# Nanobody variants against an AsnC/Lrp ligand binding domain

The target was the transcription regulator AsnC/Lrp ligand binding domain-containing protein from Candidatus Lokiarchaeota archaeon.

Target sequence: MKLIIINIKMTECYIFLKIQTGFVEDAVLKLKEMEEVSEANVVTGSIDAIVKVQGDDIQMISNVILKRIHRIDGIERTSTHFIVPL

Starting nanobody, numbered sequentially rather than by an antibody scheme: QVQLVESGGGSVQAGGSLRLSCAASGSISRFSYMAWFRQAPGKGREGVAVIKKDGSTRDAVKGRFTISQDNAKNTLYLQMNSLKPEDTAMYYCAADRVDFGDLYAFDPDIYLYWGQGTQVTVSS

A model of the two together, with the target as the first chain:
Amino acid sequence: MKLIIINIKMTECYIFLKIQTGFVEDAVLKLKEMEEVSEANVVTGSIDAIVKVQGDDIQMISNVILKRIHRIDGIERTSTHFIVPL
Amino acid sequence: QVQLVESGGGSVQAGGSLRLSCAASGSISRFSYMAWFRQAPGKGREGVAVIKKDGSTRDAVKGRFTISQDNAKNTLYLQMNSLKPEDTAMYYCAADRVDFGDLYAFDPDIYLYWGQGTQVTVSS
């Protein structure tokens, strides 16, 4: 039990992104530059990109990571899906 | 850059009403979320009410406050009724262009744009 609490130092999530037409490539390149972003891919379908993000906790993800993503031109919508460890 | 400026604060007796306004320097129709937050001395900022681009609203004060917007005037409002001394705080207008979802609607750290605040003081 104690080890699990000590080792919960990384919170992982996927963020699904809707990005304005004409901004997708530039936005994804900027996402890849973030140290906290381990994967960033343009995808087909109803959303434009999926990124995998890691941070120290849920607060860091909302506070630092999402706020920095908001400053990237063209980002219209984010949907954050925390990964449930199995 | 969008600037947000609050007004309408002041002193009022318990049971009274105030209407706060938040004027934006640009079109508020581009915001996915607008919100009112408040901060009492020695406390963190807490969410009071949120309005989404689709017009839906949520509040954290059991229906006593009503958030609304007027896109033609680029203004966000907070109608505050049945005021209590515990409502005494600095009130802030906040906004964001990104639709970040309802989980974060009352999280002050997600909002990019902020006003400088207006003081509300409710006396017994």

All structures and outcomes were computed, not measured, and may not reflect real binding.

## 1. Val98→Gly + Asp99→Tyr

Val98→Gly + Asp99→Tyr was a predicted regression from the starting design, which remained the current lead. In the binder's CDR3 loop, Val98 had packed against target His70, Ile75 and Arg77. Asp99 had rested against Arg77 and formed backbone hydrogen bonds with the target strand at Glu76 and Thr78. The variant could not be placed reliably, and the mutations' effects were inseparable.

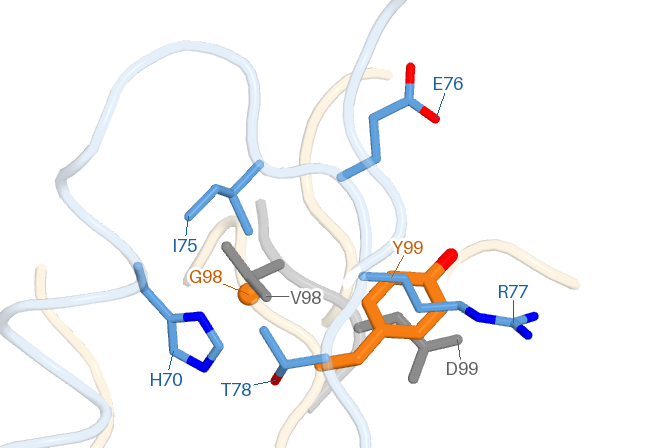
Val98→Gly + Asp99→Tyr near target His70, Ile75 and Arg77, with old side chains gray, new ones orange and target residues blue. These views use one predicted model apiece and draw its polar contacts as dashes; the text counts only contacts that most of the models share.

## 2. Asp96→Phe + Leu112→Asp

Asp96→Phe + Leu112→Asp appeared to impair predicted binding. In CDR3, Asp96 had hydrogen-bonded to target His70, and Leu112 had lain against Arg71 on the same helix. Phenylalanine cannot make that side-chain bond, and aspartate offers little nonpolar surface. Either loss could have mattered, but no dependable complex emerged.

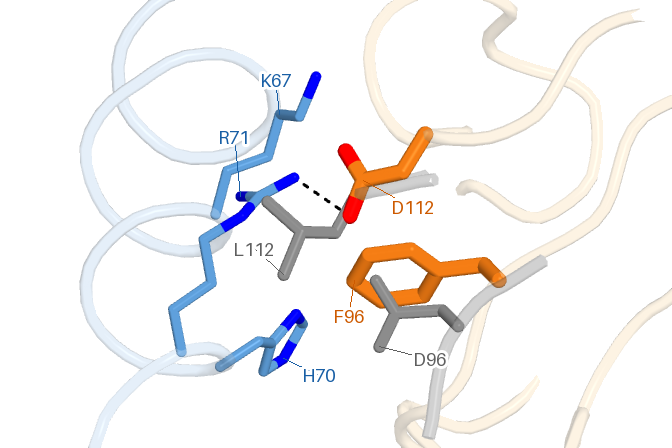
Asp96→Phe + Leu112→Asp near target Lys67, His70 and Arg71.

## 3. Val98→Tyr + Asp99→Asn

Introducing Val98→Tyr + Asp99→Asn lowered expected binding and left the binder's position uncertain. Tyrosine may have crowded valine's site among target His70, Ile75 and Arg77, while asparagine removed a negative charge beside Arg77.

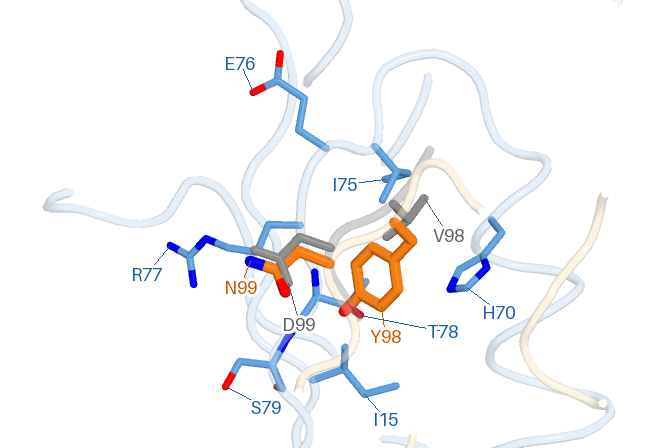
Val98→Tyr + Asp99→Asn in the lead's pose, near target His70, Ile75 and Arg77.

## 4. Phe100→Trp + Asp107→Asn

The computed verdict on Phe100→Trp + Asp107→Asn was an impaired binder. In CDR3, Phe100 had packed against target His70, whereas Asp107 only grazed Ser62. The larger tryptophan ring may have fitted poorly, but without a credible complex or separate variants, neither mutation could be blamed.

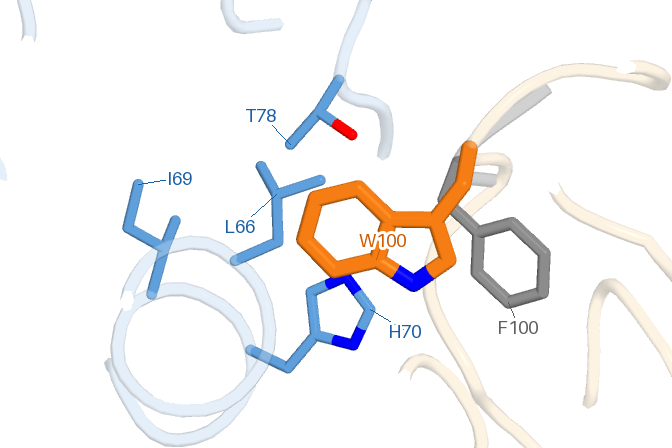
Phe100→Trp in the lead's pose, near target Leu66, His70 and Thr78.

## 5. Asp96→Tyr + Ile110→Thr

Against the current lead, Asp96→Tyr + Ile110→Thr diminished predicted binding. Binder Asp96 and the backbone of Ile110 had each hydrogen-bonded to target His70, and Ile110 also covered Leu66 and His70. The new arrangement was unresolved. Losing the aspartate, or putting a smaller, polar threonine against leucine, might have been responsible.

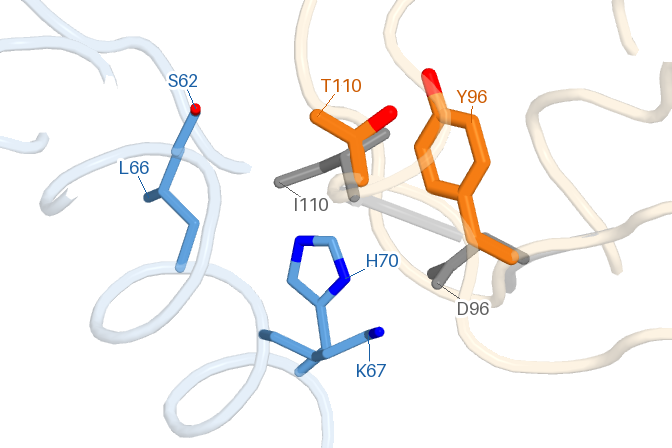
Asp96→Tyr + Ile110→Thr in the lead's pose, near target Leu66 and His70.

## 6. Asp109→Tyr

With Asp109→Tyr, the prediction was impairment. This CDR3 aspartate had packed against and hydrogen-bonded to target Asn63, while its backbone bonded to Lys67. The variant found no convincing placement, perhaps because a bulky ring could not substitute for a short polar group against the helix.

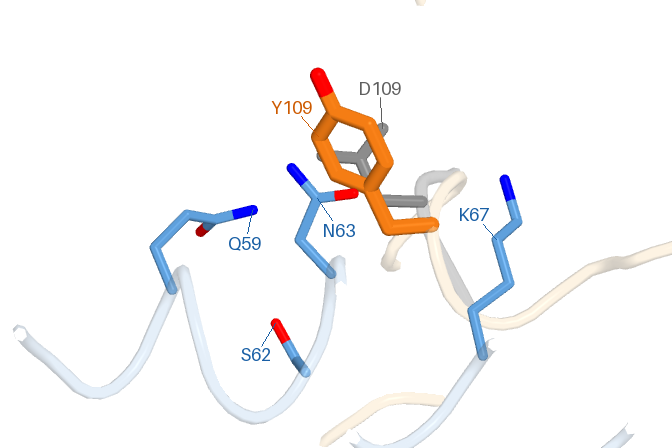
Asp109→Tyr in the lead's pose, near target Asn63 and Lys67.

## 7. Val98→Tyr

Val98→Tyr alone was a modelled regression, with no trustworthy binding geometry. It was therefore unfavorable even with binder Asp99 retained. The site formed by target His70, Ile75 and Arg77 probably suited a compact hydrophobic side chain.

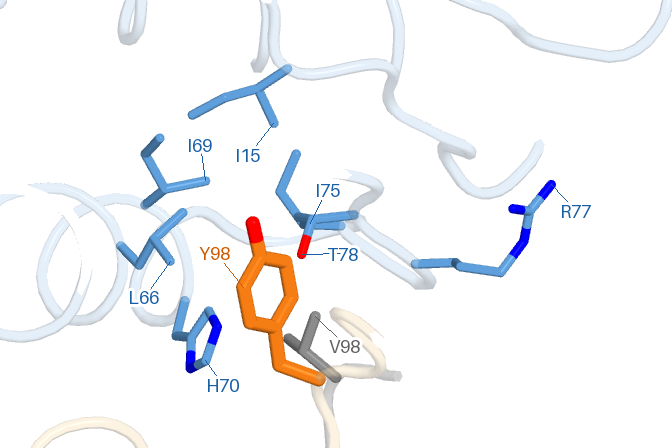
Val98→Tyr in the lead's pose, near target His70, Ile75 and Arg77.

## 8. Asp99→Tyr

Asp99→Tyr alone appeared to weaken predicted binding, and its contacts could not be established. Backbone pairing with target Glu76 and Thr78 does not in principle require aspartate. This suggested that the side chain's small size or negative charge mattered beside Arg77.

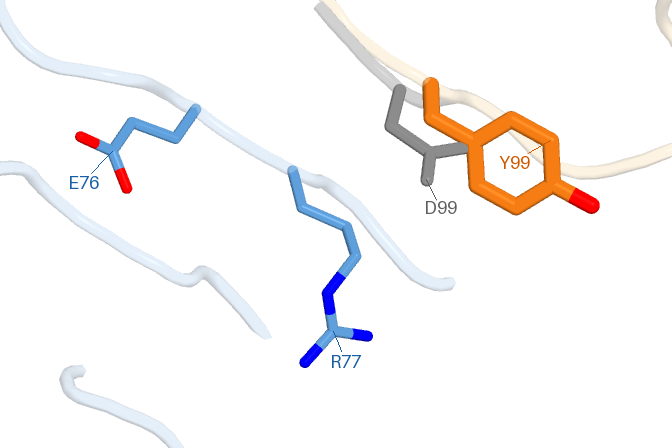
Asp99→Tyr in the lead's pose, near target Glu76 and Arg77.

## 9. Leu112→Phe

Introducing Leu112→Phe left expected binding about the same, and the mutation was not carried forward. Leucine had rested on target Arg71, but the binder now adopted a different pose, with phenylalanine against Glu35 and Glu36. The tie thus said little about phenylalanine at the original site.

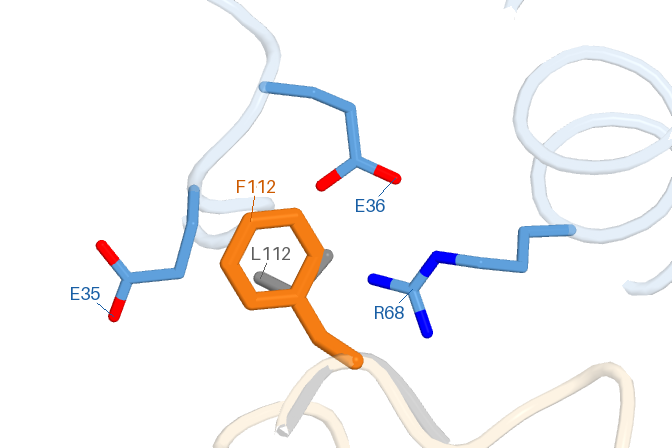
Leu112→Phe with the lead laid onto the variant's pose, near target Glu35, Glu36 and Arg68.

## 10. Tyr104→Met

The Tyr104→Met variant was judged a weaker binder in the model. This CDR3 tyrosine had packed against target Leu66, and the variant had no well-defined position on the target. Although hydrophobic, flexible methionine may have been a poor substitute for a flat, rigid ring.

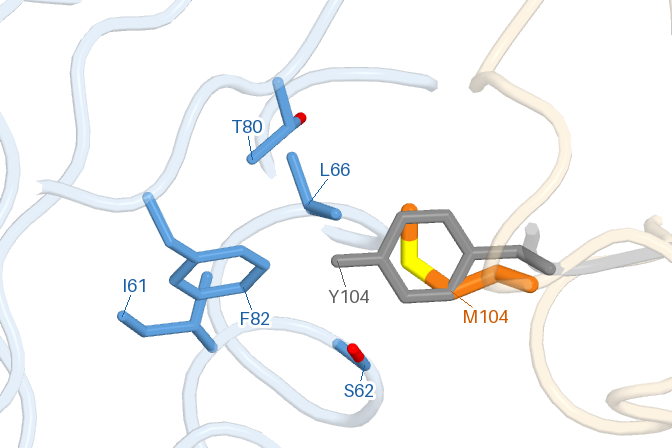
Tyr104→Met near target Ser62, Leu66, Thr80 and Phe82.

## 11. Asp102→Gly

Relative to the current lead, Asp102→Gly reduced predicted binding and left the complex poorly determined. Binder Asp102 had no consistent target contact, so contacts did not explain the result. Glycine may have made CDR3 too flexible.

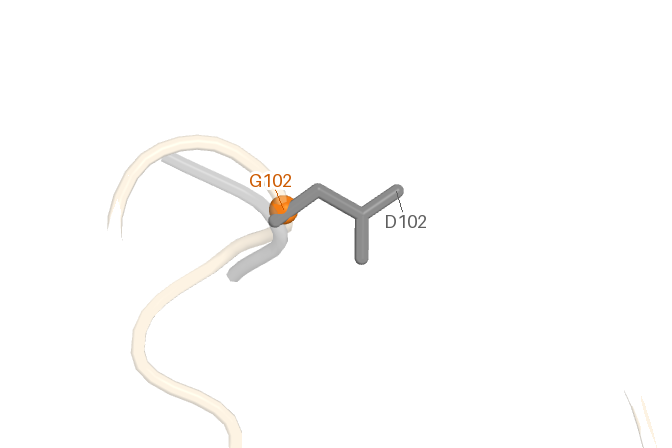
Asp102→Gly in the lead's pose, with no target residue close enough to be drawn.

## 12. Asp99→Trp

For Asp99→Trp, the computed outcome was impairment, again without a reliable placement. Like tyrosine and asparagine, tryptophan removed the binder's negative charge beside target Arg77. Its bulk may also have disturbed backbone pairing with Glu76 and Thr78.

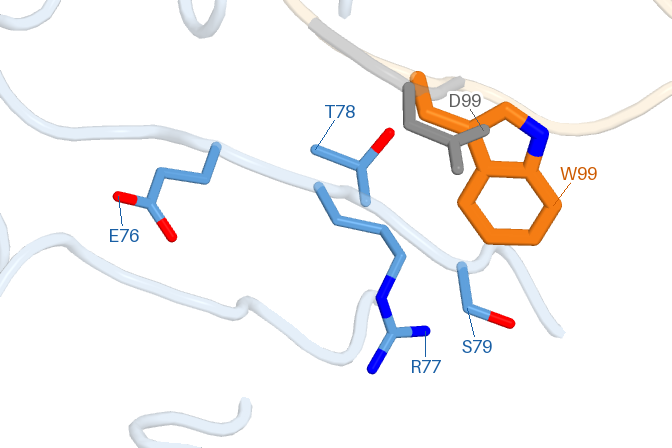
Asp99→Trp in the lead's pose, near target Glu76, Arg77 and Thr78.

## 13. Gly101→Phe

Gly101→Phe was a predicted step back from the current lead. This CDR3 glycine had only brushed target Thr78, and the variant's binding geometry was uncertain. A large ring may have prevented the loop from lying close to the strand.

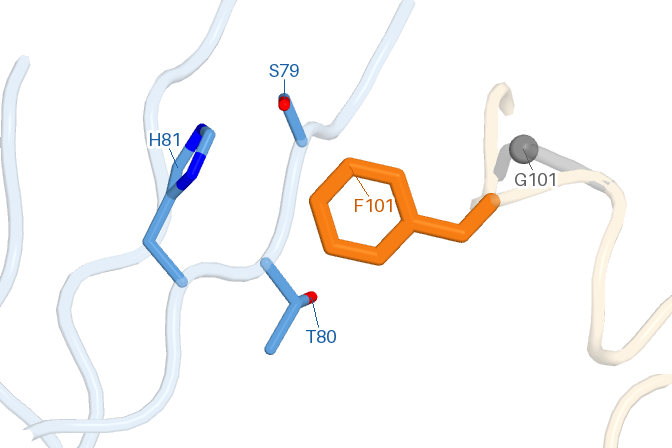
Gly101→Phe in the lead's pose, near target Ser79, Thr80 and His81.

## 14. Asp107→Val

Asp107→Val appeared to improve predicted binding greatly, and the variant became the current lead. Aspartate had grazed target Ser62 and valine merely skimmed Asn63, so local contacts did not explain the gain.

Elsewhere, binder Arg97 gained hydrogen bonds to the backbone of target His70 and Ile75, and binder Tyr104 gained one to Ser62. Binder Leu112 lost its packing against Arg71. Replacing a charged residue with a β-branched, nonpolar one may have settled CDR3 into a better-fitting shape.

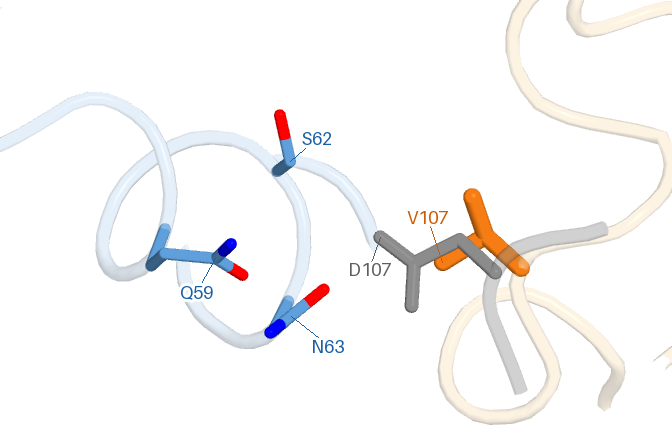
Asp107→Val near target Gln59, Ser62 and Asn63.

## 15. Gly101→Ser + Tyr104→Phe

Introducing Gly101→Ser + Tyr104→Phe raised expected binding substantially, and both mutations joined Val107 in the current lead. Where glycine had hardly reached target Thr78, serine paired with it backbone to backbone and also hydrogen-bonded to the backbone of Thr80. A small polar residue seemed able to extend the strand pairing without crowding it.

Phenylalanine gave up tyrosine's hydrogen bond to target Ser62, kept its packing against Ser62, Leu66 and Thr80, and added Phe82. Binder Leu103 also gained contact with Phe82, enlarging the nonpolar patch. Neither mutation was tested alone, so the credit could not be divided.

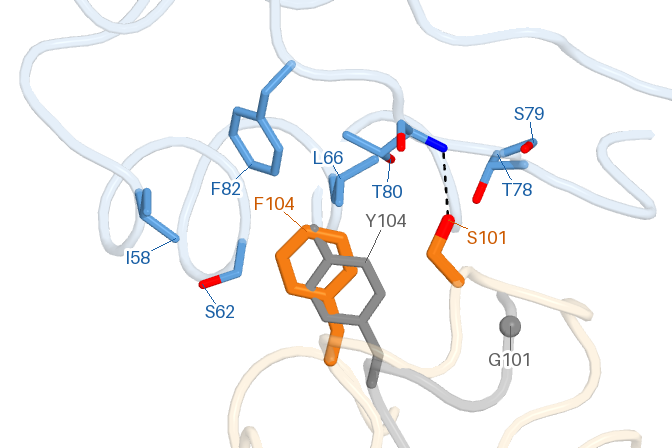
Gly101→Ser + Tyr104→Phe near target Ser62, Leu66, Thr78, Thr80 and Phe82.

## 16. Phe104→Ile

Phe104→Ile gave a much poorer predicted binder than the current lead and was dropped. Phenylalanine had spanned target Ser62, Leu66, Thr80 and Phe82, whereas isoleucine made only glancing contact with Ser62, Leu66 and His70. As with methionine, hydrophobicity alone seemed insufficient, probably because bridging the helix and strand required a broad ring.

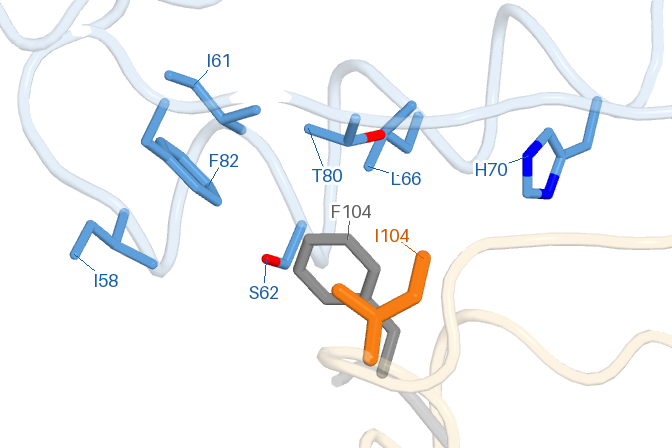
Phe104→Ile near target Ser62, Leu66, His70, Thr80 and Phe82.

## Final design and target preferences

The best design was variant 15, carrying Gly101→Ser + Tyr104→Phe + Asp107→Val. It had a confidently modelled interface and far better predicted binding than the starting nanobody.

Final sequence: QVQLVESGGGSVQAGGSLRLSCAASGSISRFSYMAWFRQAPGKGREGVAVIKKDGSTRDAVKGRFTISQDNAKNTLYLQMNSLKPEDTAMYYCAADRVDFSDLFAFVPDIYLYWGQGTQVTVSS

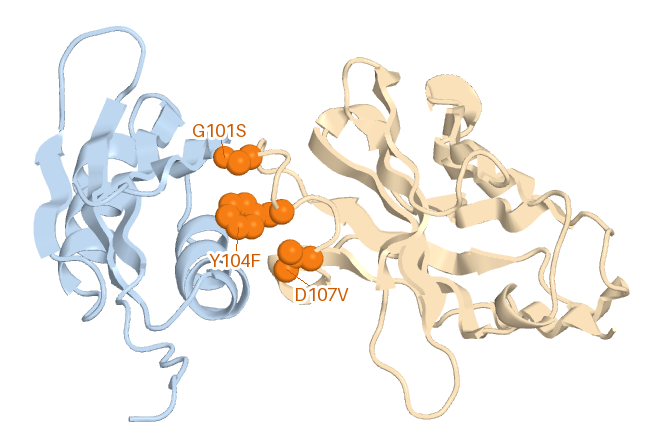
The final complex, with the target pale blue, the binder pale orange and the side chains that differ from the start as orange spheres.

The predictions favored a CDR3 that paired with the target's Glu76–Thr80 strand while covering the nearby helical surface. Along the strand, they favored aspartate at binder position 99 and a small residue at 101, serine in the best design. Binder Arg97 supplied hydrogen bonds to the backbone of target His70 and Ile75.

For packing, they favored compact valine at 98 against target His70 and Arg77, and an aromatic ring at 104 among Ser62, Leu66, Thr80 and Phe82. Binder Phe100 and Ile110 covered His70, Leu103 met Phe82, Asp109 met Asn63, and Leu112 again lay against Arg71. At 107, valine was strongly preferred to aspartate despite little direct contact.

The predictions argued against bulky aromatics at 98, 99, 101 and 109, glycine at 102, and non-aromatic replacements at 104.